# Fitting a two-helix minibinder to RuvA

Exposed hydrophobic side chains lie among glutamates and lysines on this surface of the DNA recombination protein RuvA from Syntrophoarchaeum. A binder must cover the greasy spots without stranding a charge away from water or an opposite charge.

Target: MIAHIRGRIEDLNEDSVVIDVGGVGYRVLVPGRIIDSIGEIGDEVKLLTHLQVKEDEMVLYGFLNHDELEIFQALIAISGVGARIALSVLSTLRPDELRSAIFEGDLEKLTSVKGLGKKTASRIVLELGEKLVRRVTLPEGFNDAIEGLVALGYSRNDAEKAVKRVLDERGTNVGVEDIIKDGLKHLTSKTR

Starting binder: SDKEKIKILRRLIRIVNLVRYILMNSKSISPETKERINEEIRSILKLLLEMYIIVMEEEEEENQ

The two are predicted to dock like this:
Amino acid sequence: MIAHIRGRIEDLNEDSVVIDVGGVGYRVLVPGRIIDSIGEIGDEVKLLTHLQVKEDEMVLYGFLNHDELEIFQALIAISGVGARIALSVLSTLRPDELRSAIFEGDLEKLTSVKGLGKKTASRIVLELGEKLVRRVTLPEGFNDAIEGLVALGYSRNDAEKAVKRVLDERGTNVGVEDIIKDGLKHLTSKTR
Amino acid sequence: SDKEKIKILRRLIRIVNLVRYILMNSKSISPETKERINEEIRSILKLLLEMYIIVMEEEEEENQ
Repeated sequence: MIAHIRGRIEDLNEDSVVIDVGGVGYRVLVPGRIIDSIGEIGDEVKLLTHLQVKEDEMVLYGFLNHDELEIFQALIAISGVGARIALSVLSTLRPDELRSAIFEGDLEKLTSVKGLGKKTASRIVLELGEKLVRRVTLPEGFNDAIEGLVALGYSRNDAEKAVKRVLDERGTNVGVEDIIKDGLKHLTSKTR
Repeated sequence: SDKEKIKILRRLIRIVNLVRYILMNSKSISPETKERINEEIRSILKLLLEMYIIVMEEEEEENQ
């Protein structure tokens, strides 16, 4: 419904901003982490918004970019994750930190977020891993593949040898996906 | 130890997430097959996460 708010900052709190738009002040709740990035009183700002409508309240949530908005919307879609928990997650973790925690299954990092318990953190890893992992920033080139193999339990030396072997066999036009796929296939064939 | 068990469980979760990454980016697998395999991946992840929570709770009890 309301996709963004653009206007002049009239007030700032720990987790909210009031934006004046033609004489109308809109209170927008934001992750506390981004308050210092929004600007100062008197500055022009544009926030991407999510409007939550309940029977007895309407609340605007605001973000600096589409990545944060998309993560917020994905979080609140999970059973047991409301807007308060989603803001707490985004107040504690940058988008890339959240993706890494989900990818690595780092429940301890997730449960460090205020109000986020073990079961809810587990649900986040389970439900968002499918949706958010495609945007994980992996190290480029050899480093991406090597780090993946080290995460699988190979020594760095063995991982480097494996990556070189794949490149020797398939040439330099091998993507990171193929290198990881070959490493996973190798582990699967050794266990079965 | 409980810390070693958590380390192993995180490695397994990371491996399963790598498999999911490869699956979702594959061009040779049909959408129907992707969905079926993804349900199996989801079941495995659920089990690993349940074991992880159990080990976390055991570690907390030992540290009391």

All structures and binding outcomes here are computational estimates, and none has been measured. Each variant is made from the running best, initially the starting binder, and compared with it. Residues cited below 65 belong to the binder, and those above 100 to the target.

## Variant 1

Does Asn17Leu + Leu45Met + Tyr52Ile + Glu60Arg weaken or strengthen the binder's grip?

Result: It greatly weakens the predicted grip. Leu17 cannot keep asparagine's hydrogen bond to the Phe103 backbone, Met45 only grazes Leu126, and Arg60 turns a salt bridge with Lys118 into a pairing of like charges. Ile52 still meets Leu107. Several losses may share the blame.

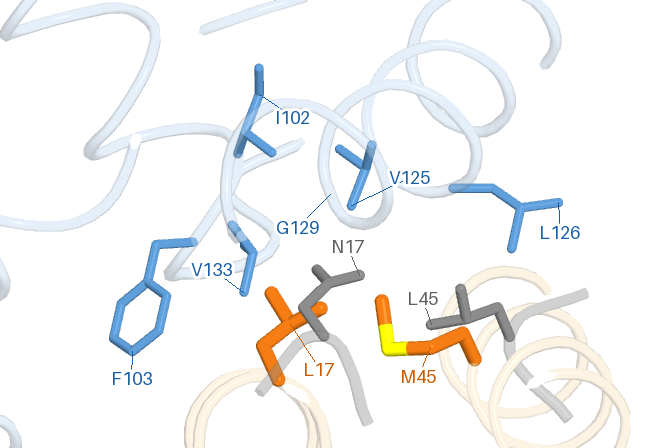
Asn17Leu and Leu45Met near target Phe103 and Leu126, with old side chains gray, new ones orange and target residues blue. Throughout, dashed lines are the polar contacts of just the one model drawn; some don't hold up in repeat predictions, and the text doesn't count them.

## Variant 2

How does Asn17Leu + Leu49Gln look for binding?

Result: Poor; modelled binding deteriorates sharply, and no reliable pose emerges. Leu49 had nestled among Leu107, Ser122, Val125 and Leu126. A polar amide probably suits that mostly greasy patch badly, though Asn17 is also gone.

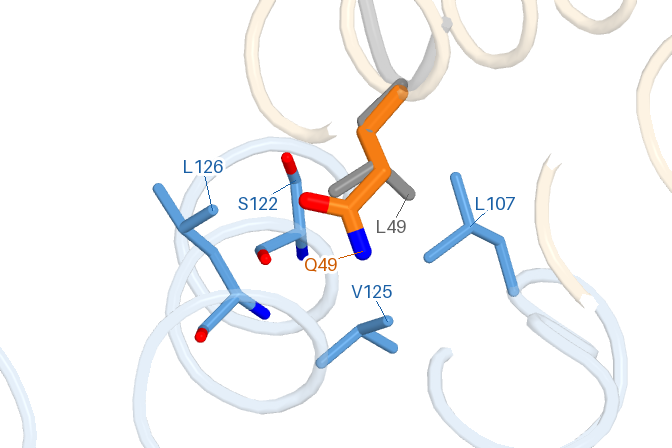
Leu49Gln, overlaid on the earlier pose, beside target Leu107, Ser122, Val125 and Leu126.

## Variant 3

Is binding enhanced by Val19Leu + Arg20Lys + Asn38Ile + Glu59Asp?

Result: No, predicted binding is essentially unaltered. The pose shifts, and Lys20 gains a salt bridge to Glu130 while Ile38 gives up a hydrogen bond to it, perhaps an even trade. Leu19 and Asp59 make no lasting contact.

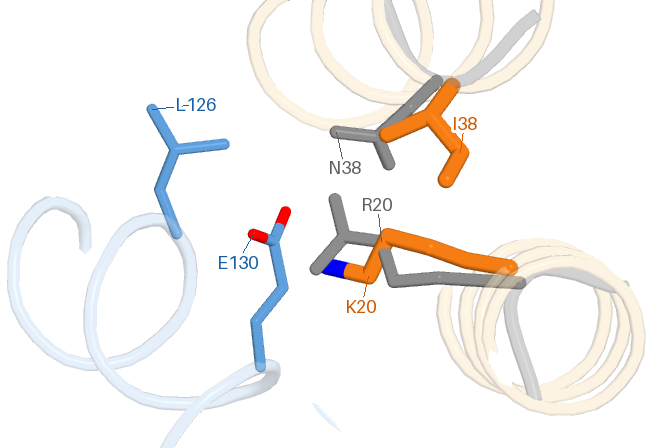
Arg20Lys and Asn38Ile near target Leu126 and Glu130, with the old binder overlaid on the new pose.

## Variant 4

Does Tyr21Ile + Ser28Lys loosen or tighten the grip?

Result: It tightens the computed grip and becomes the running best. Tyr21 lay against Val133 and Leu138; Ile21 meets Phe103, Val133 and Val136, where a compact hydrophobe may fit better. Binder Asn25 also gains a hydrogen bond to the Val136 backbone. Lys28 has no consistent partner, although its effect is not isolated.

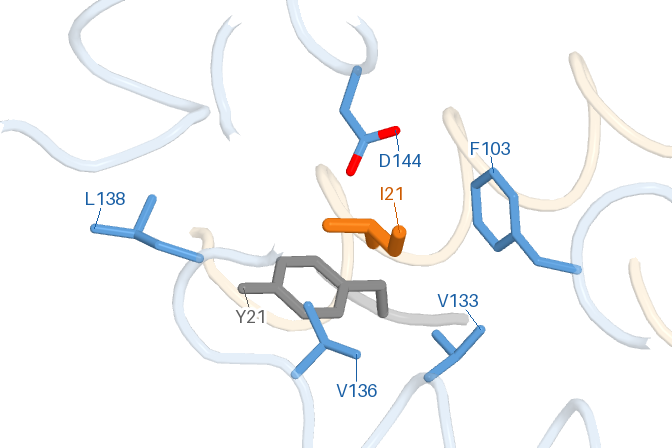
Tyr21Ile among target Phe103, Val133, Val136 and Leu138.

## Variant 5

How does Leu45Asp + Glu60Asn look for binding?

Result: Poor; expected binding falls steeply. Asp45 presses a carboxylate against hydrophobic Leu126, probably at the cost of shedding water, and neutral Asn60 loses the salt bridge to Lys118.

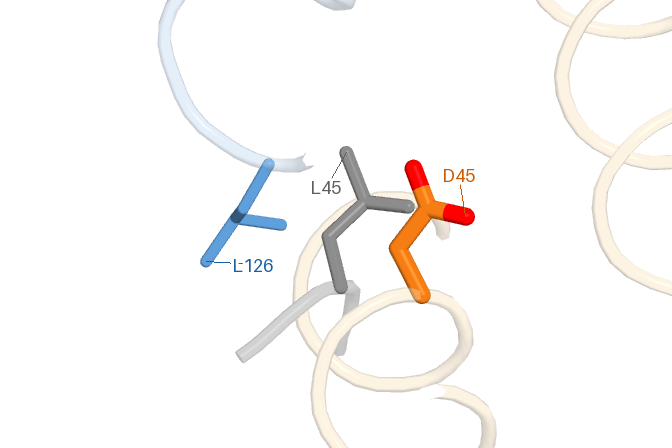
Leu45Asp beside target Leu126.

## Variant 6

Is binding enhanced by Ile6Lys + Val19Ile?

Result: Yes, predicted binding is enhanced, making this the running best. Ile6 only brushed Glu108, whereas Lys6 lies against it and forms a salt bridge. That is a plausible source of the gain, since Ile19 has no stable contact, though binder Arg10 loses its bridges to Glu104 and Asp106.

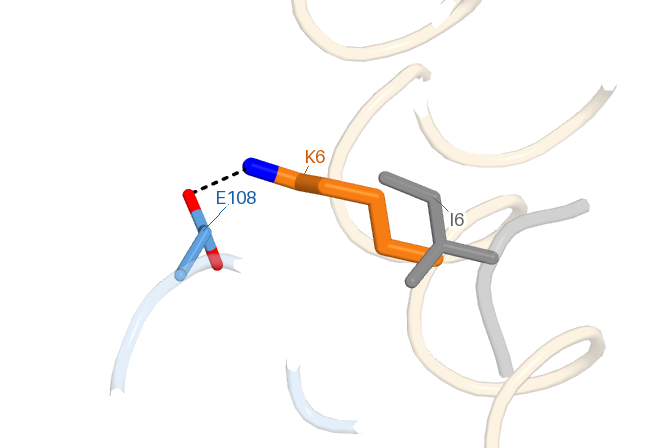
Ile6Lys beside target Glu108.

## Variant 7

Does Ile21Val + Ile53Trp weaken or strengthen the grip?

Result: It weakens the modelled grip considerably. The shorter Val21 no longer reaches Val136. Trp53 adds contact with Thr111 and a hydrogen bond to Ser122, yet binder Glu35 loses its bridge to Arg134. A looser fit at 21 or excess bulk at 53 could be responsible.

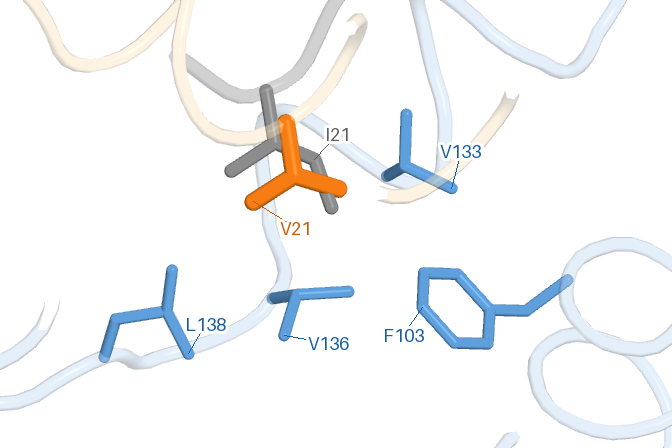
Ile21Val among target Phe103, Val133, Val136 and Leu138.

## Variant 8

How does Arg14His + Leu18Lys + Arg20Leu + Tyr52Leu look for binding?

Result: Poor; computed binding is far weaker. His14 loses arginine's contact with Phe103, Lys18 lacks even leucine's glancing touch there, and Leu20 lets go of Glu130. Leu52 keeps Leu107. These modest changes do not clearly explain so large a drop.

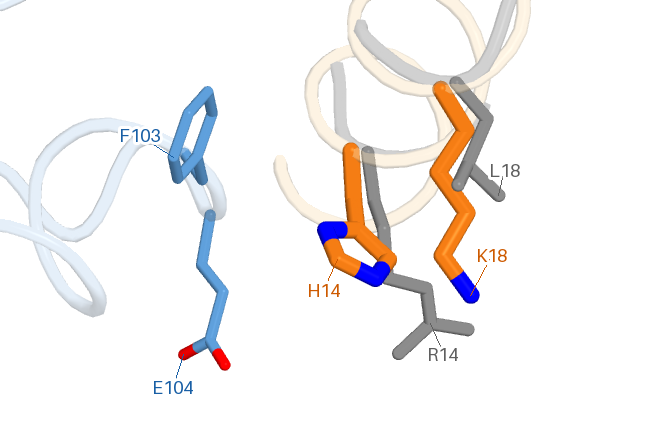
Arg14His and Leu18Lys near target Phe103 and Glu104, with the old binder overlaid on the new pose.

## Variant 9

Is binding enhanced by Ile8Glu + Leu12Arg + Arg14His + Val16Ala?

Result: Yes, predicted binding is enhanced, and all four mutations join the running best. The pose shifts, with the first helix engaging more of the target. Arg12, replacing a leucine that had no partner, hydrogen-bonds to the backbone of Leu187 and Ser189. His14 keeps Phe103 and Glu104 and adds Tyr154, including a hydrogen bond from its own backbone. Glu8 and Ala16 only skim the surface, but no single mutation can be credited.

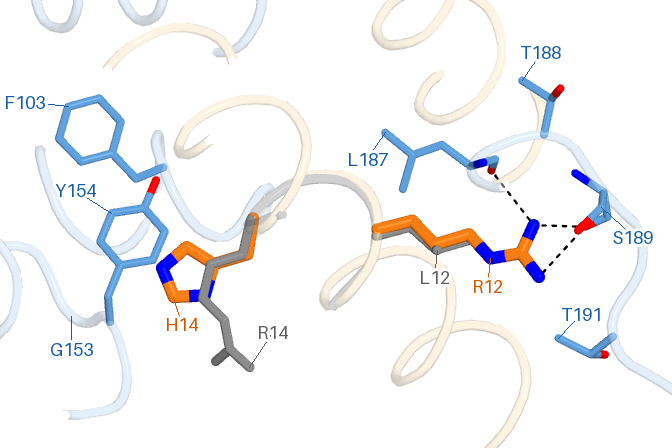
Arg14His and Leu12Arg near target Phe103, Tyr154, Leu187 and Ser189, with the old binder overlaid on the new pose.

## Variant 10

Does Leu49His + Tyr52Phe loosen or tighten the grip?

Result: It loosens the expected grip. His49 gains a hydrogen bond to Ser122 but leaves Leu107, which Phe52 still touches. As with glutamine, a polar group at 49 seems a poor substitute for leucine.

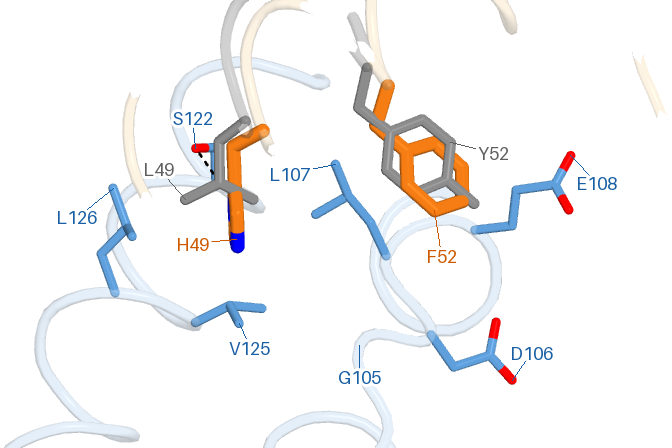
Leu49His and Tyr52Phe near target Leu107, Ser122 and Val125.

## Variant 11

How does Tyr52Met + Glu57Lys look for binding?

Result: Unremarkable, with modelled binding unchanged. Met52 takes over the Leu107 contact, and Lys57 still rests on Lys118. Glu57 formed no salt bridge there, which may be why reversing its charge is tolerated.

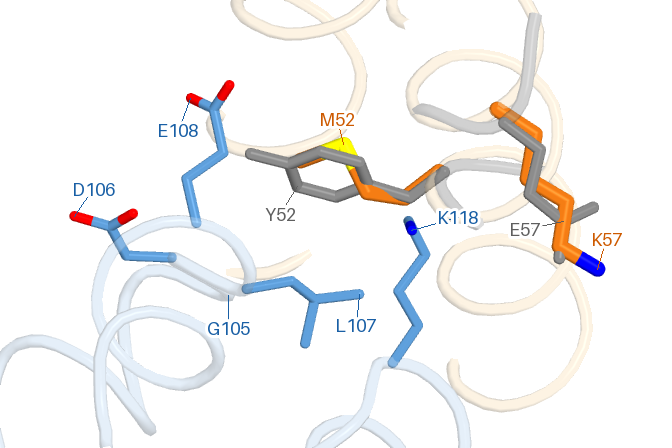
Tyr52Met and Glu57Lys near target Leu107 and Lys118.

## Variant 12

Is binding enhanced by Asn38Arg + Met56Arg?

Result: No, predicted binding is greatly diminished, despite new salt bridges from Arg38 to Glu130 and Arg56 to Glu108. Arg56 abandons methionine's contact with Leu107 and brings positive charge near Lys118, while binder Arg10 loses its own bridge to Glu108. These costs may outweigh the gains.

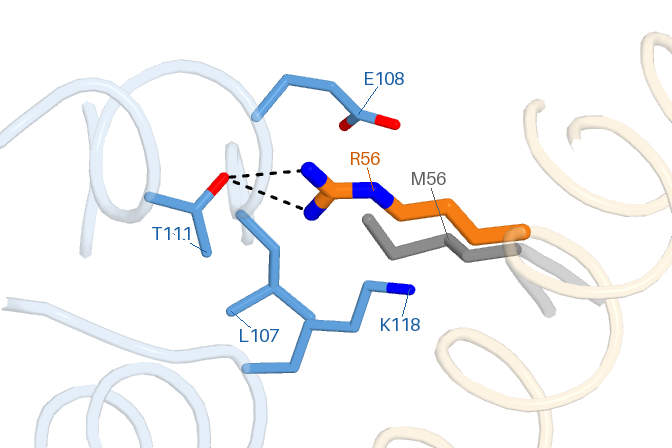
Met56Arg among target Leu107, Glu108, Thr111 and Lys118.

## Variant 13

Does Ile19Ser + Asn25Arg weaken or strengthen the grip?

Result: It weakens the computed grip sharply. In the running best, Ile19 now sits against Gly183 and Leu184, and Asn25 hydrogen-bonds to the backbone of Val136 and Leu138. Small, polar Ser19 loses that packing, and long Arg25 bonds to the Arg134 backbone instead. The pose shifts, and Arg12's hydrogen bonds disappear too.

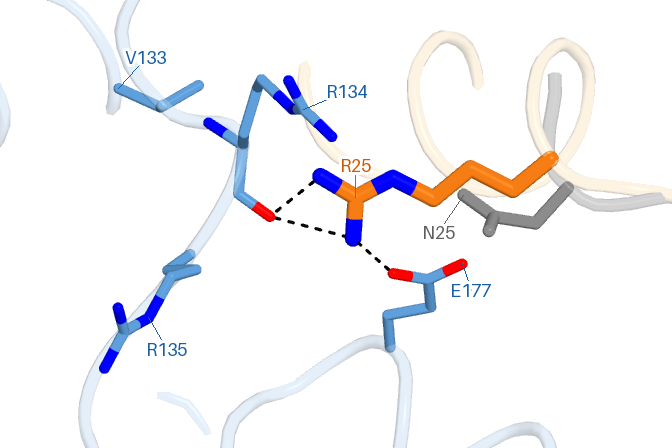
Asn25Arg near target Arg134 and Glu177, with the old binder overlaid on the new pose.

## Variant 14

How does Met24Asn + Ile44Leu + Tyr52Arg + Met56Val look for binding?

Result: Poor; expected binding deteriorates greatly. Leu44 loses Leu184, and the shorter Val56 loses Leu107 and Glu108. Arg52 gains a bridge to Glu108, while Asn24 stays peripheral. Thinner hydrophobic packing is a plausible cause.

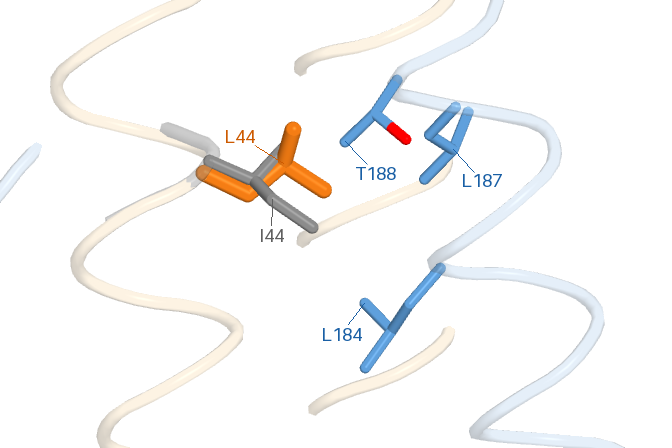
Ile44Leu beside target Leu184, Leu187 and Thr188.

## Variant 15

Is binding enhanced by Ile13His + His14Trp + Ile29Arg + Leu48Phe?

Result: No, predicted binding is much diminished, with no trustworthy pose. Ile13 had rested on Glu104 and Gly105, His14 between Phe103 and Tyr154, and Ile29 on Val176, with Leu48 just reaching Leu187. Larger side chains may crowd these spots, but the cause is uncertain.

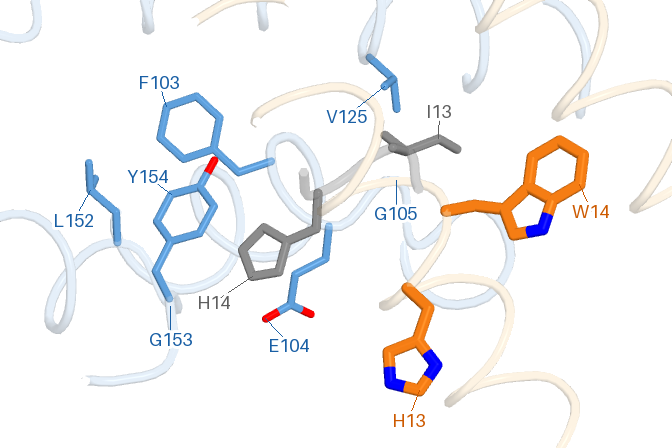
His14Trp and Ile13His, overlaid on the earlier pose, near target Phe103, Gly105 and Tyr154.

## Variant 16

Does Arg20Ala + Glu35Leu loosen or tighten the grip?

Result: Neither, the modelled grip is essentially unchanged. Ala20 keeps Val133 but releases Glu130, which binder Arg42 now leans on. Leu35 forfeits the salt bridge to Arg134, suggesting that this pair contributes little.

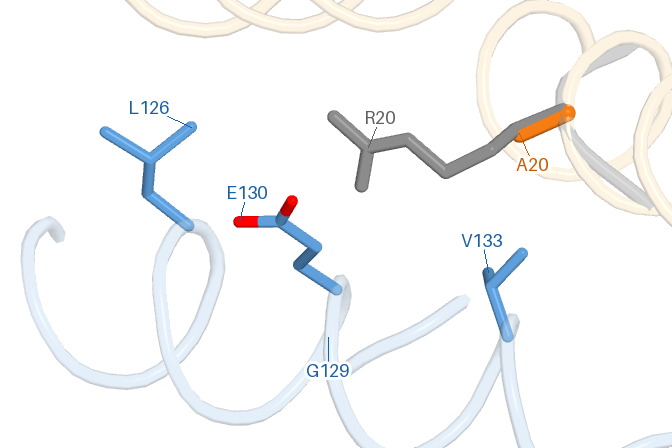
Arg20Ala near target Glu130 and Val133.

## Variant 17

How does Ile22Lys + Glu35Tyr look for binding?

Result: Poor; computed binding drops steeply. Ile22 fitted against Ala162, Val166 and Ile180, whereas charged Lys22 makes only fleeting contacts. Tyr35 loses the Arg134 bridge, but that loss has already been tolerated, so position 22 is the likelier cause.

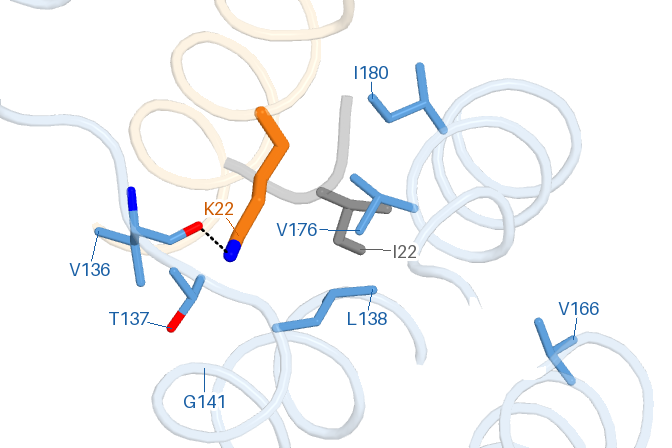
Ile22Lys near target Val166, Val176 and Ile180.

## Variant 18

Is binding enhanced by Arg20Ala + Tyr52Leu?

Result: No, predicted binding is essentially unaltered. Ala20 again keeps Val133, and Leu52 replaces tyrosine against Leu107, so that contact seems not to need an aromatic ring.

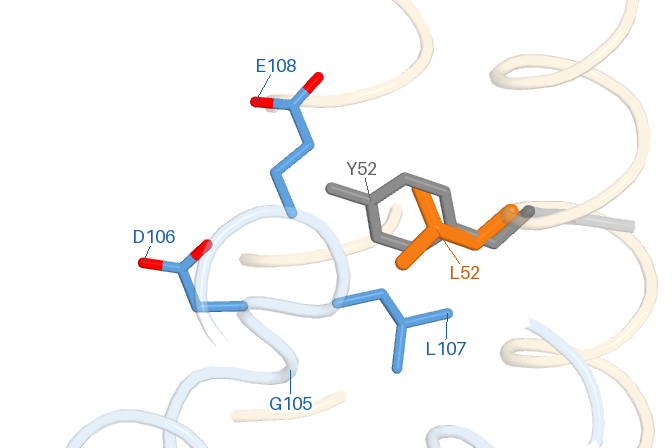
Tyr52Leu beside target Leu107.

## What the target asks of a binder

The best design is variant 9, which is predicted to bind far better than the start. It carries Ile6Lys + Ile8Glu + Leu12Arg + Arg14His + Val16Ala + Val19Ile + Tyr21Ile + Ser28Lys.

Final binder: SDKEKKKELRRRIHIANLIRIILMNSKKISPETKERINEEIRSILKLLLEMYIIVMEEEEEENQ

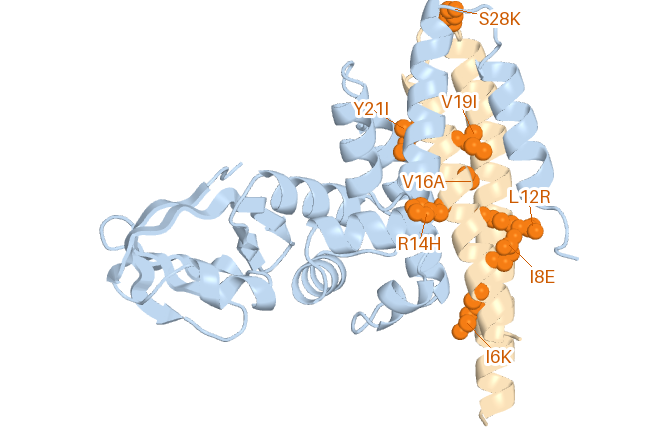
The final complex, with the target pale blue, the binder pale orange and side chains that differ from the start as orange spheres.

Because mutations come in groups, individual preferences remain inferences. The predictions favor aliphatic side chains on the hydrophobic patches: Leu18 and Ile21 around Leu149 and Tyr154, Ile22 on Val166 and Ile180, Ile19 and Ile44 on Leu184, and Leu49 and Met56 on Leu107.

Around these, they favor Asn17, Asn25 and Arg12 for hydrogen bonds to the target backbone, His14 beside Tyr154 in the final pose, and complementary charges, with Lys6 facing Glu108 and Glu60 facing Lys118. Position 20 tolerates alanine, and 52 accepts leucine or methionine.

The predictions argue against polar or charged groups at 19, 22, 45 and 49, extra bulk at 13, 14 and 53, and trading hydrophobic packing for a new salt bridge.